A tyrosine on a loop near the target's N-terminus marks this binding site, with a short helix and a strand from the far end of the chain close by. The target is the RNA 2',3'-cyclic phosphodiesterase of Oceanisphaera avium, and the binder is a 66-residue minibinder.

Target sequence: MGLSCDYSRLFLAFPATELSESLSLLQDQLALPGRRVPVHQFHLTLRFLGALTPTQFDSLHRQLSGVRLAKFHLRLDNLGYFPKAQVAWLGPTRVPTALSTLYQELLLRCASLRLAKPHKAYRPHVSVYRNTPAPPRITISPLAFSPPYLALYNSTASEQGVHYEELARWPLVKS

Starting binder: MSRRKTREERREERMARAMGLKSVAAYRRDKRERERNGPTPAMRRYQREMFRLIEKYFGDFYRRRR

Structure prediction before any mutation:
Amino acid sequence: MGLSCDYSRLFLAFPATELSESLSLLQDQLALPGRRVPVHQFHLTLRFLGALTPTQFDSLHRQLSGVRLAKFHLRLDNLGYFPKAQVAWLGPTRVPTALSTLYQELLLRCASLRLAKPHKAYRPHVSVYRNTPAPPRITISPLAFSPPYLALYNSTASEQGVHYEELARWPLVKS
Amino acid sequence: MSRRKTREERREERMARAMGLKSVAAYRRDKRERERNGPTPAMRRYQREMFRLIEKYFGDFYRRRR
């Protein structure tokens, strides 16, 4: 009879599965006591959305489908940690202009859909461990990241852990 | 005691709105009913409309078997 998801935890992100081998090696090197992010779940979040009405979902999809999304290249060169979230991550020292521009454009479009503005400044990152103490300082070989598309995901919990269901994608194109 | 809205209460407000329910209280009643008896009419309407939009835009992708 159709889907059982409540679609309450929607988010826009760039899949980082192209980096799975390198990120798994970093996880092995770190050997932290927390939870390793599974290799199929690596991603760089653009924006958490939460629950959307069907009208908001339809409008967001049309807006993103009508805009050419610029390709960017990101250098993941900083091993960081969010102490309140207990998340260790890899992120860029410098955010590419195309990514920051896309984030700002999305802020405007989400505001037009009456979605609340995010409280904190945008900090792009790829989580590698959750529920972990701070990682040791180590030398990181920078990883090049150039995702081919932006995706919309819904996050659900199951007996097998957290699952991300891809609901939509939009290609990133050369400007 | 005065209460501040929690992150969970804000999530419930957003979900109530998405389901077309008038309040967080209505959402909480709906959730209790779903826990007892499976999806409610409100949840089924929401799921159908979301599924219709997903299928309209991405039908073959969403229908894939695991």

Every structure and outcome here reflects a computer model's view of the interface, and none is a laboratory measurement. Each candidate is built on and compared with the reference, the best design so far, which at first is the starting binder. Replacements are always in the binder, and lie in its third helix unless stated otherwise.

## Candidate 1: F51L + F61Y

The binder's Phe51 rests on target Leu3, and its Phe61 on target Glu166 and Leu167. Is F51L + F61Y a predicted improvement or a regression?

Neither; it performs on par, and the reference stays. Leu51 only grazes target Tyr7, and Tyr61 finds no lasting partner. Both original contacts go at little cost, which suggests that neither phenylalanine is an anchor.

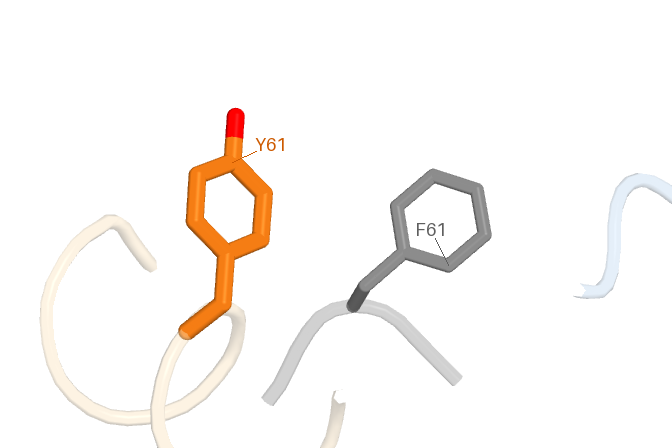
F61Y, with the old binder laid onto the new pose, shows the old side chain in gray and the new in orange; target residues, blue in these close-ups, are too distant to appear. In every panel, a dashed line is a polar contact in that particular model; the description keeps to bonds found in a majority of the models.

## Candidate 2: M43Q

The binder's Met43 lies against target Asp6. Is M43Q a predicted gain, loss or wash?

A loss. Gln43 merely brushes target Cys5 and Asp6. Binder Gln47 gives up its hydrogen bond to the target's Leu3 backbone, though it now touches Cys5, and binder Phe58 reaches target Trp170. Methionine's flexible, nonpolar chain probably settles against this loop better than an amide that favors water.

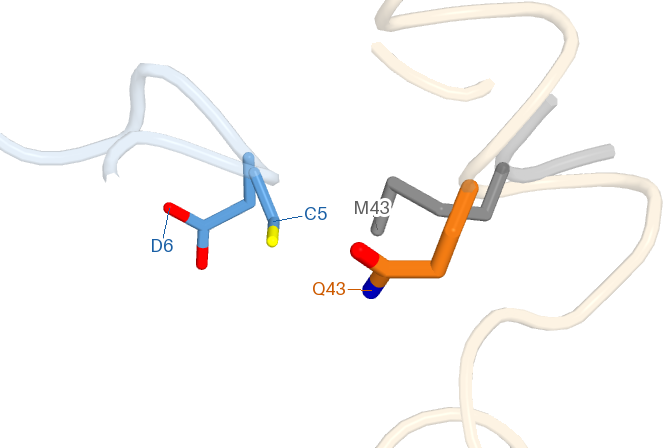
M43Q is shown with target Cys5 and Asp6.

## Candidate 3: M50E

The binder's Met50 nestles among target Tyr7, Pro54 and Phe57. If you ordered the M50E variant, would you expect it to bind better or worse than the reference?

Far worse; predicted binding drops sharply, and the model cannot place the binder reliably. Those three target rings form a hydrophobic patch, where a glutamate would likely have to shed its water with no opposite charge to compensate.

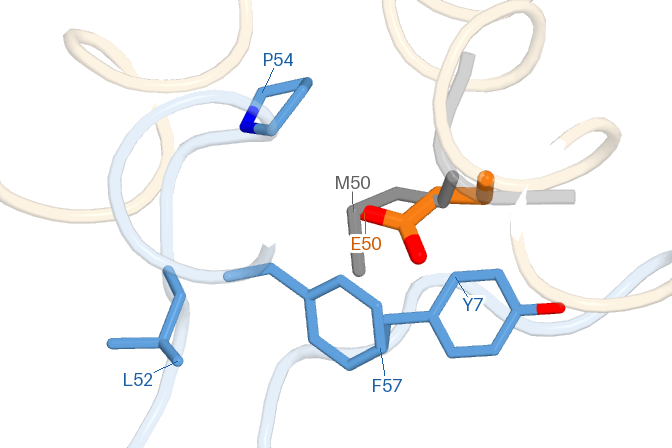
M50E, laid onto the earlier design's pose, is shown with target Tyr7, Leu52, Pro54 and Phe57.

## Candidate 4: Y46R + Y62R

The binder's Tyr46 presses on target Tyr7 and Pro54 and hydrogen-bonds to the Leu52 backbone. Its Tyr62 bonds to target Glu165 and leans on Leu167. How does Y46R + Y62R stack up against the reference on predicted binding?

Far behind it, with no trustworthy pose. Flexible, charged arginines are plausibly poor substitutes for flat rings on nonpolar surfaces, but the two replacements cannot be judged separately.

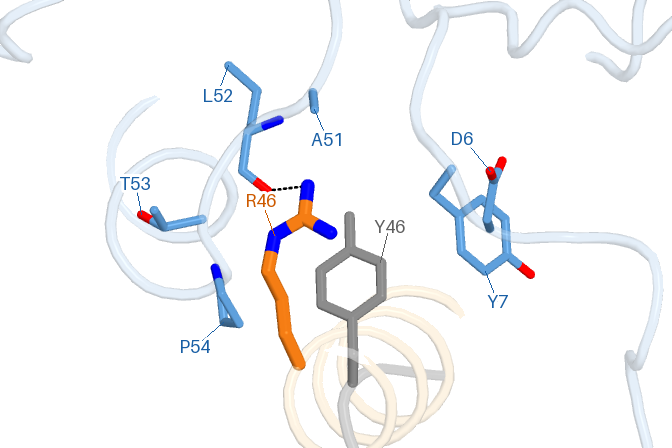
Y46R is shown with target Asp6, Tyr7, Ala51, Leu52, Thr53 and Pro54.

## Candidate 5: Y46F + F61M

Binder Tyr46 offers its ring to target Tyr7 and Pro54 and a hydrogen bond to Leu52, while binder Phe61 covers target Glu166 and Leu167. True or false: Y46F + F61M would cost some predicted binding.

False; binding is retained at about the same level, and the reference is unchanged. Phe46 keeps the ring contacts without the hydrogen bond, and Met61 shifts to target Ala168 and Arg169. Binder Gln47 loses its bond to target Leu3. Unless Met61 masks a loss, the ring at 46 matters more than its hydroxyl.

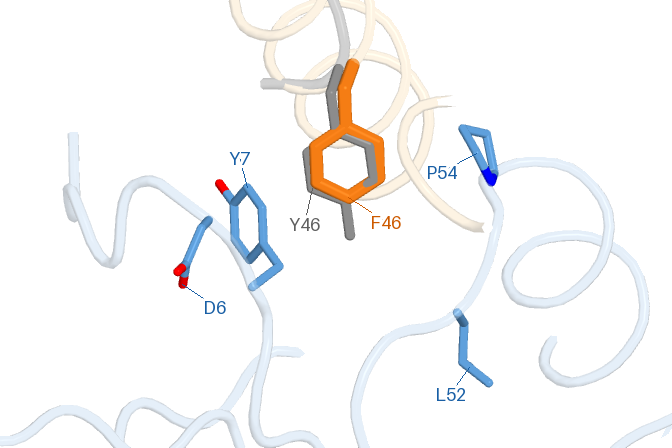
Y46F is shown with target Asp6, Tyr7, Leu52 and Pro54.

## Candidate 6: R44E + Y46T

The binder's Arg44 has no regular partner on the target, whereas its Tyr46 engages target Tyr7, Leu52 and Pro54. Does the model rate R44E + Y46T an improvement or a regression?

A large regression, leaving the binder's placement uncertain. Threonine has a hydroxyl but is probably too short to cover the surface the ring did. The charge reversal at 44 may also contribute.

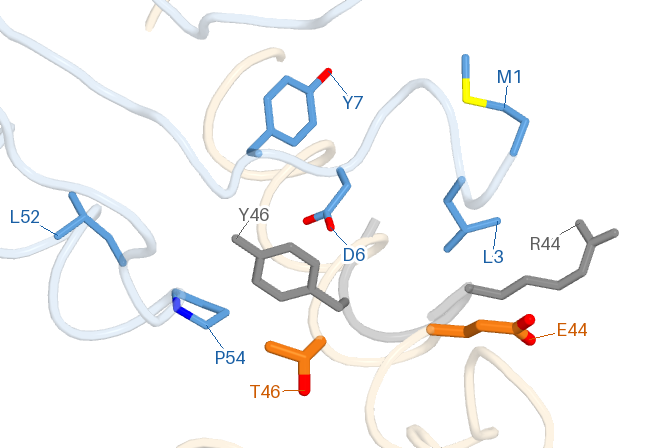
Y46T and R44E are shown with target Met1, Leu3, Asp6, Tyr7, Leu52 and Pro54.

## Candidate 7: M50L + L53Y

Binder Met50 touches target Tyr7, Pro54 and Phe57, and binder Leu53 touches Pro54, Phe57 and Asp58. A quick check on M50L + L53Y: predicted gain, loss or wash?

A large loss. Tyr53 keeps the same partners, but Leu50 misses target Pro54, and binder Ile54 loses target Tyr7. The binder's first helix gains contacts, Arg11 with target Ser8 and Arg9, and Ala18 with target Thr53, without rescuing the result. Branching at 50, bulk at 53 or both may unseat the third helix.

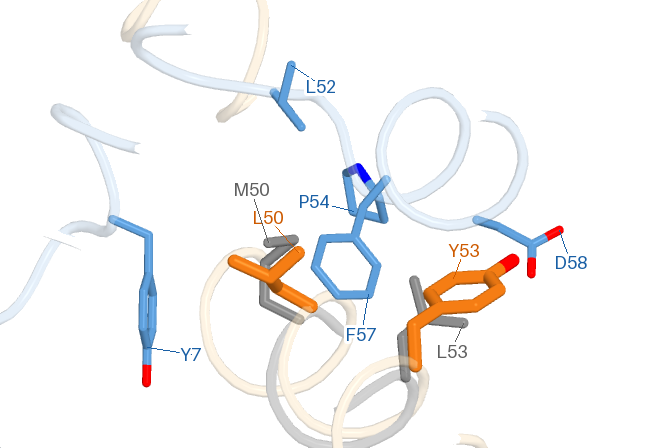
L53Y and M50L are shown with target Tyr7, Leu52, Pro54, Phe57 and Asp58.

## Candidate 8: L53P

The binder's Leu53 sits mid-helix, against target Pro54, Phe57 and Asp58. Should the L53P variant be expected to bind better or worse than the reference?

Much worse, and no convincing complex emerges. Proline lacks the backbone NH that a helix needs for hydrogen bonding, so it likely distorts the main binding helix as well as removing leucine's packing.

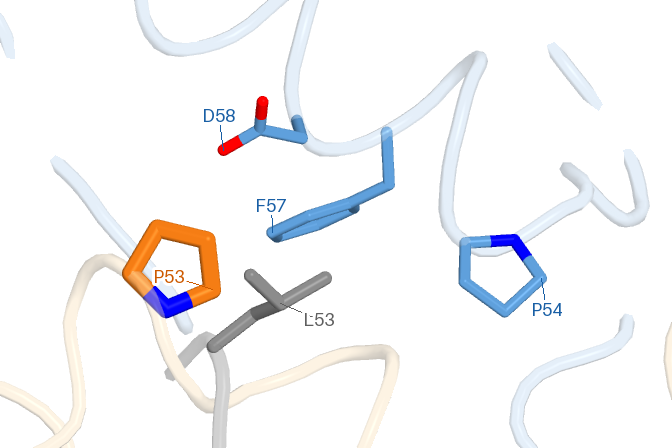
L53P is shown with target Pro54, Phe57 and Asp58.

## Candidate 9: I54V

The binder's Ile54 meets target Tyr7, Phe57 and Leu167. Where does I54V stand against the reference on predicted binding?

Roughly level, so it is not adopted. Val54 reaches the same target residues. It is one carbon smaller but equally nonpolar and branched near the backbone, which apparently suffices.

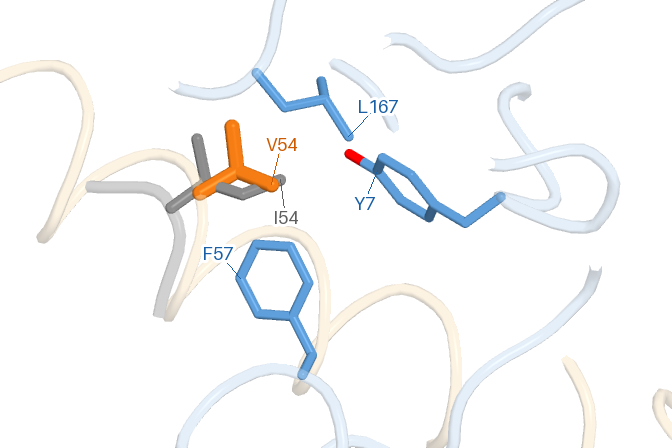
I54V is shown with target Tyr7, Phe57 and Leu167.

## Candidate 10: R44Y + L53F

Binder Arg44 makes no steady contact, and binder Leu53 fits against target Pro54, Phe57 and Asp58. True or false: R44Y + L53F would weaken predicted binding.

True, and severely; the model finds no dependable arrangement. This echoes the tyrosine tried at 53 and hints that a ring is too bulky there. However, neither ring is tested alone, and both candidates that replace Arg44 also fare badly.

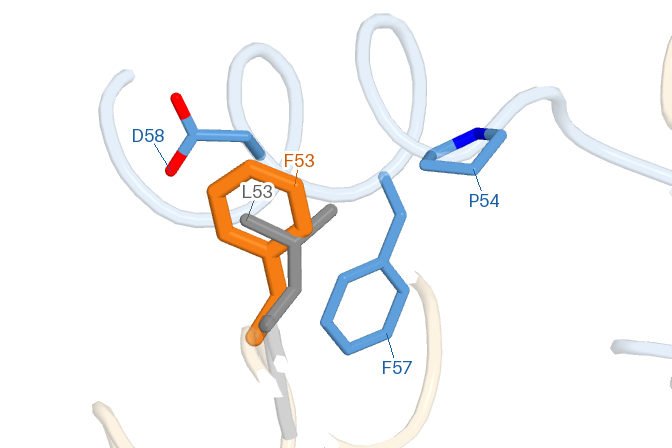
L53F is shown with target Pro54, Phe57 and Asp58.

## Candidate 11: Q47M + Y57P

The binder's Gln47 hydrogen-bonds to the backbone of target Leu3 and Cys5. Its Tyr57 bonds to target Asp58 and lies against both that residue and His61. Is Q47M + Y57P a predicted improvement or a regression?

A steep regression, with no credible pose. Methionine cannot reproduce the amide's hydrogen bonds, while proline removes the tyrosine's interactions and may kink the helix. Either could account for the drop.

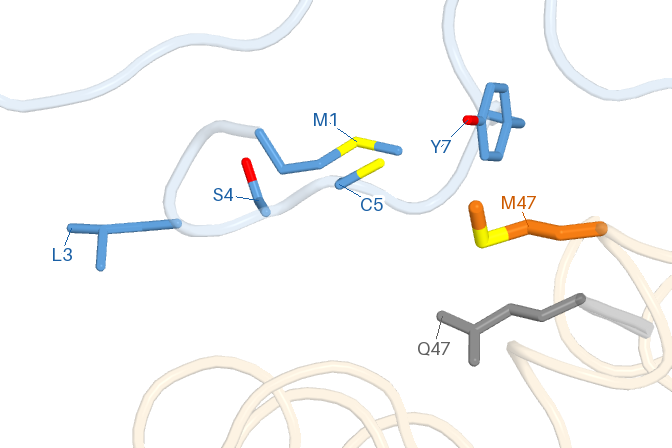
Q47M is shown with target Met1, Leu3, Ser4, Cys5 and Tyr7.

## Candidate 12: A18L + F51Y

Ala18, in the binder's first helix, skims target residues Ala51 through Pro54, and binder Phe51 rests on target Leu3. Is A18L + F51Y a gain, loss or wash in the model?

A heavy loss, and the binding mode is unresolved. Leucine may crowd a gap that fits alanine. Position 51 tolerated leucine earlier, but an added hydroxyl poses a different problem, so the cause remains open.

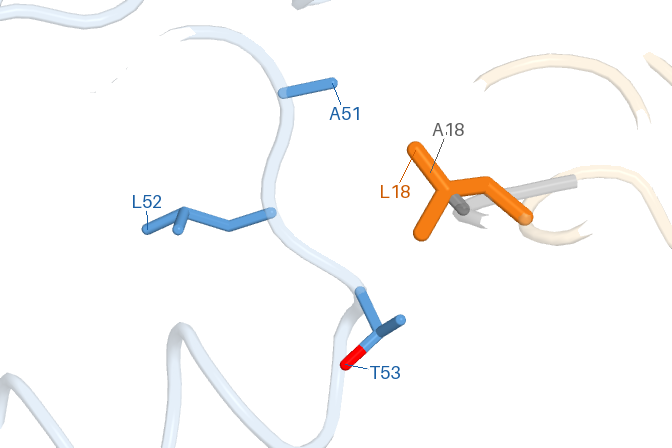
A18L is shown with target Ala51, Leu52 and Thr53.

## Candidate 13: F61Q

The binder's Phe61 lies on Glu166 and Leu167 of the target's C-terminal strand. If you ordered the F61Q variant, would you expect better or worse binding?

Better; predicted binding improves, and this becomes the reference. Gln61 lies along target Arg169 and hydrogen-bonds to its backbone. Binder Arg65 forms a salt bridge with target Glu166 and touches Arg169, and binder Phe58 adds target Trp170, though binder Leu53 loses target Asp58. An exposed strand backbone plausibly rewards an amide partner, since neither Tyr61 nor Met61 made this bond in their paired candidates.

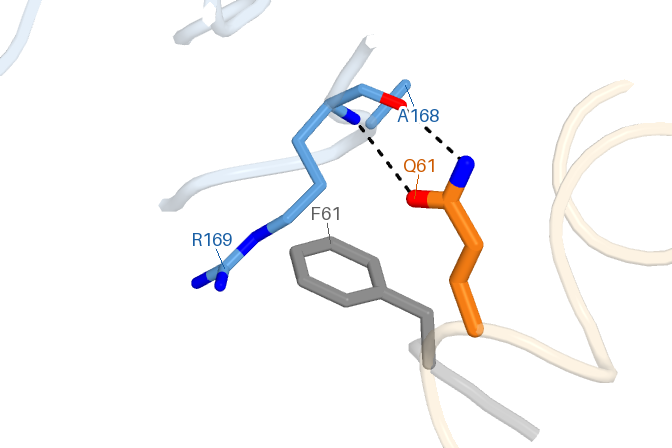
F61Q, with the old binder laid onto the new pose, is shown with target Ala168 and Arg169.

## Candidate 14: R17T + M50I

Arg17, in the binder's first helix, grazes target Thr53, while binder Met50 fills the patch of target Tyr7, Pro54 and Phe57. How does R17T + M50I compare with the reference, now carrying F61Q, on predicted binding?

It falls behind. Both new residues keep the old partners, so the contacts do not explain the drop. Isoleucine may fit less snugly than unbranched methionine, or threonine may weaken the first helix.

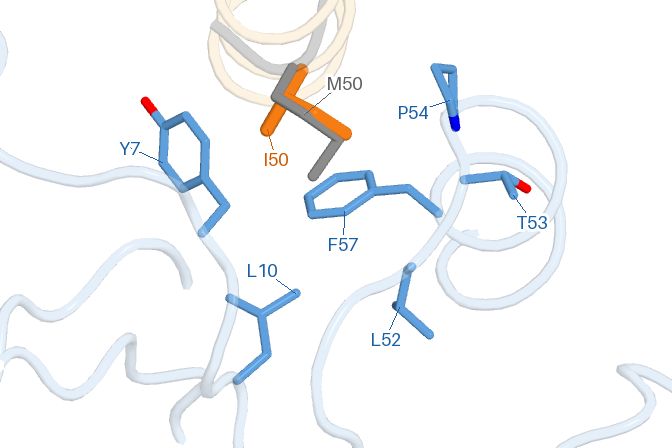
M50I is shown with target Tyr7, Leu10, Leu52, Thr53, Pro54 and Phe57.

## Candidate 15: R65I

The binder's Arg65 pairs with target Glu166 but also lies against the positively charged Arg169. True or false: R65I would cost some predicted binding.

False; binding holds about steady, and the reference stands. Ile65 has no consistent target contact. Losing an attraction and a repulsion together may roughly cancel out.

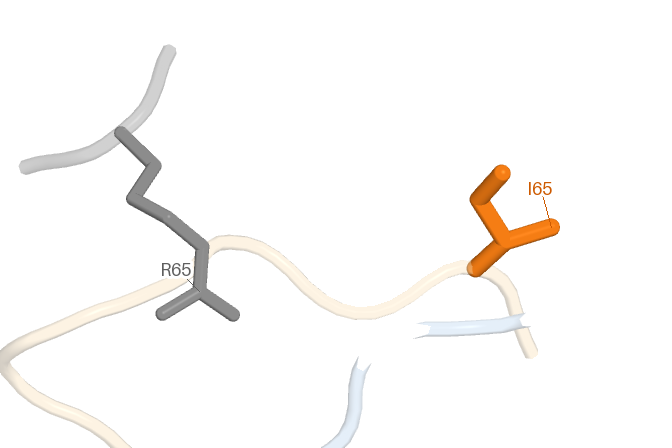
R65I is shown with the old binder laid onto the new pose, and no target residue near enough to draw.

## Candidate 16: M43Q

Binder Met43 still rests on target Asp6. With Gln61 present, is M43Q a predicted improvement or a regression?

A regression, as before. Gln43 scarcely reaches Asp6. Binder Gln47, Leu53 and Tyr62 pick up contacts with target Cys5, Asp58 and Glu165, respectively, yet these do not make up the difference. The repeat supports the inference that this spot prefers methionine's nonpolar packing.

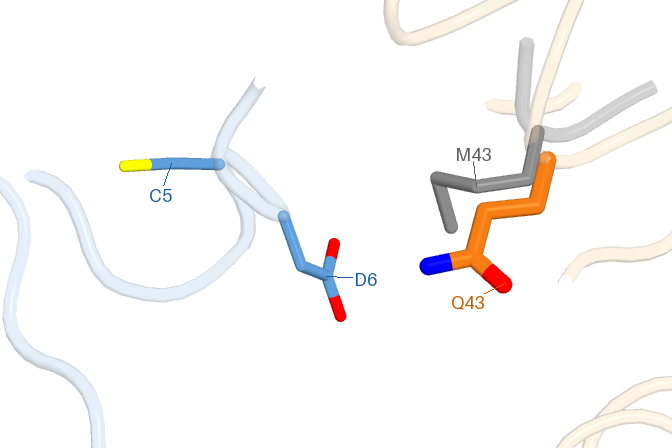
M43Q is shown beside target Cys5 and Asp6.

## Candidate 17: P39K + R65L

Pro39, in a binder loop, has no steady target contact, and binder Arg65 sits by target Glu166 and Arg169. Is P39K + R65L a predicted gain, loss or wash?

A gain, making this the new reference. Neither Lys39 nor Leu65 holds on to the target. Binder Tyr62 gains a hydrogen bond to the target's Ala168 backbone, while binder Phe58 leaves target Phe57. The benefit may be indirect, through a freer loop or a steadier helix end. Since isoleucine at 65 made little difference, removing the arginine is unlikely to be the whole explanation, and neither replacement can take sole credit.

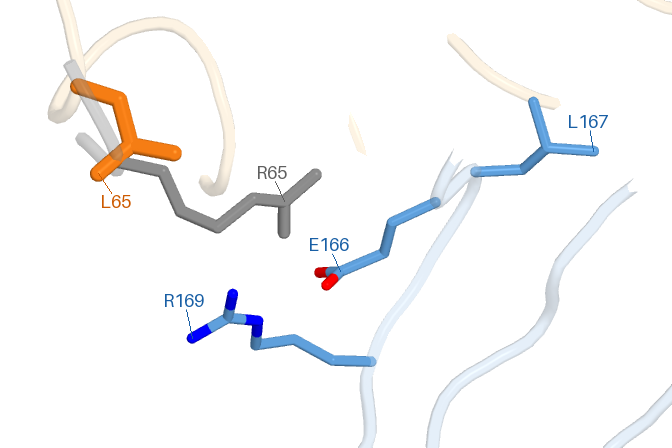
R65L is shown with target Glu166, Leu167 and Arg169.

## What the target wants

The best design overall carries P39K + F61Q + R65L. Its predicted binding is far better than the starting binder's, and its interface is modelled with confidence.

Final binder: MSRRKTREERREERMARAMGLKSVAAYRRDKRERERNGKTPAMRRYQREMFRLIEKYFGDQYRRLR

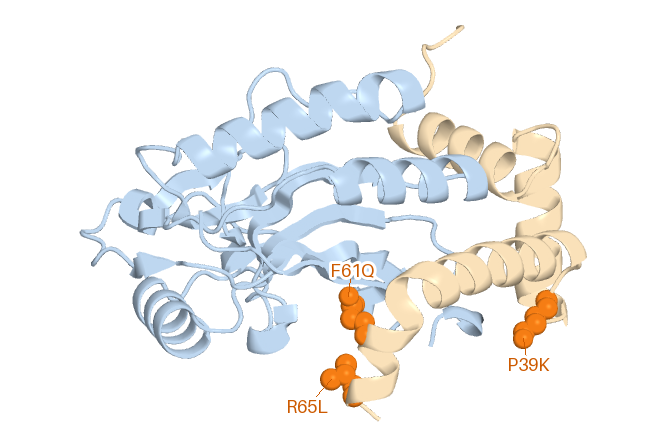
The final complex shows the target in pale blue, the binder in pale orange and the side chains that differ from the start as orange spheres.

The predictions favor an unbroken third helix laid across the target's Tyr7, Pro54 and Phe57. On the binder, that means an aromatic ring at 46, methionine at 50, leucine at 53 and isoleucine or valine at 54, with methionine at 43 beside target Asp6.

Around this hydrophobic core, the favored design uses hydrogen bonds. Binder Gln47 reaches the backbone of the target's N-terminus, Tyr57 reaches target Asp58, and Gln61 and Tyr62 reach the backbone of target Leu167 to Arg169, with binder Phe58 packed alongside. Of these, only Gln61 is shown to help by a single replacement. From the first helix, Arg14 adds bonds to the backbone of target Arg114 and Leu115, while a salt bridge from binder position 65 appears dispensable.

The predictions disfavor a negative charge at binder position 50, glutamine at 43 and proline within the binding helix. With less certainty, because they come only in pairs, they also disfavor non-aromatic residues at 46, branched ones at 50, rings at 53 and extra bulk at 18.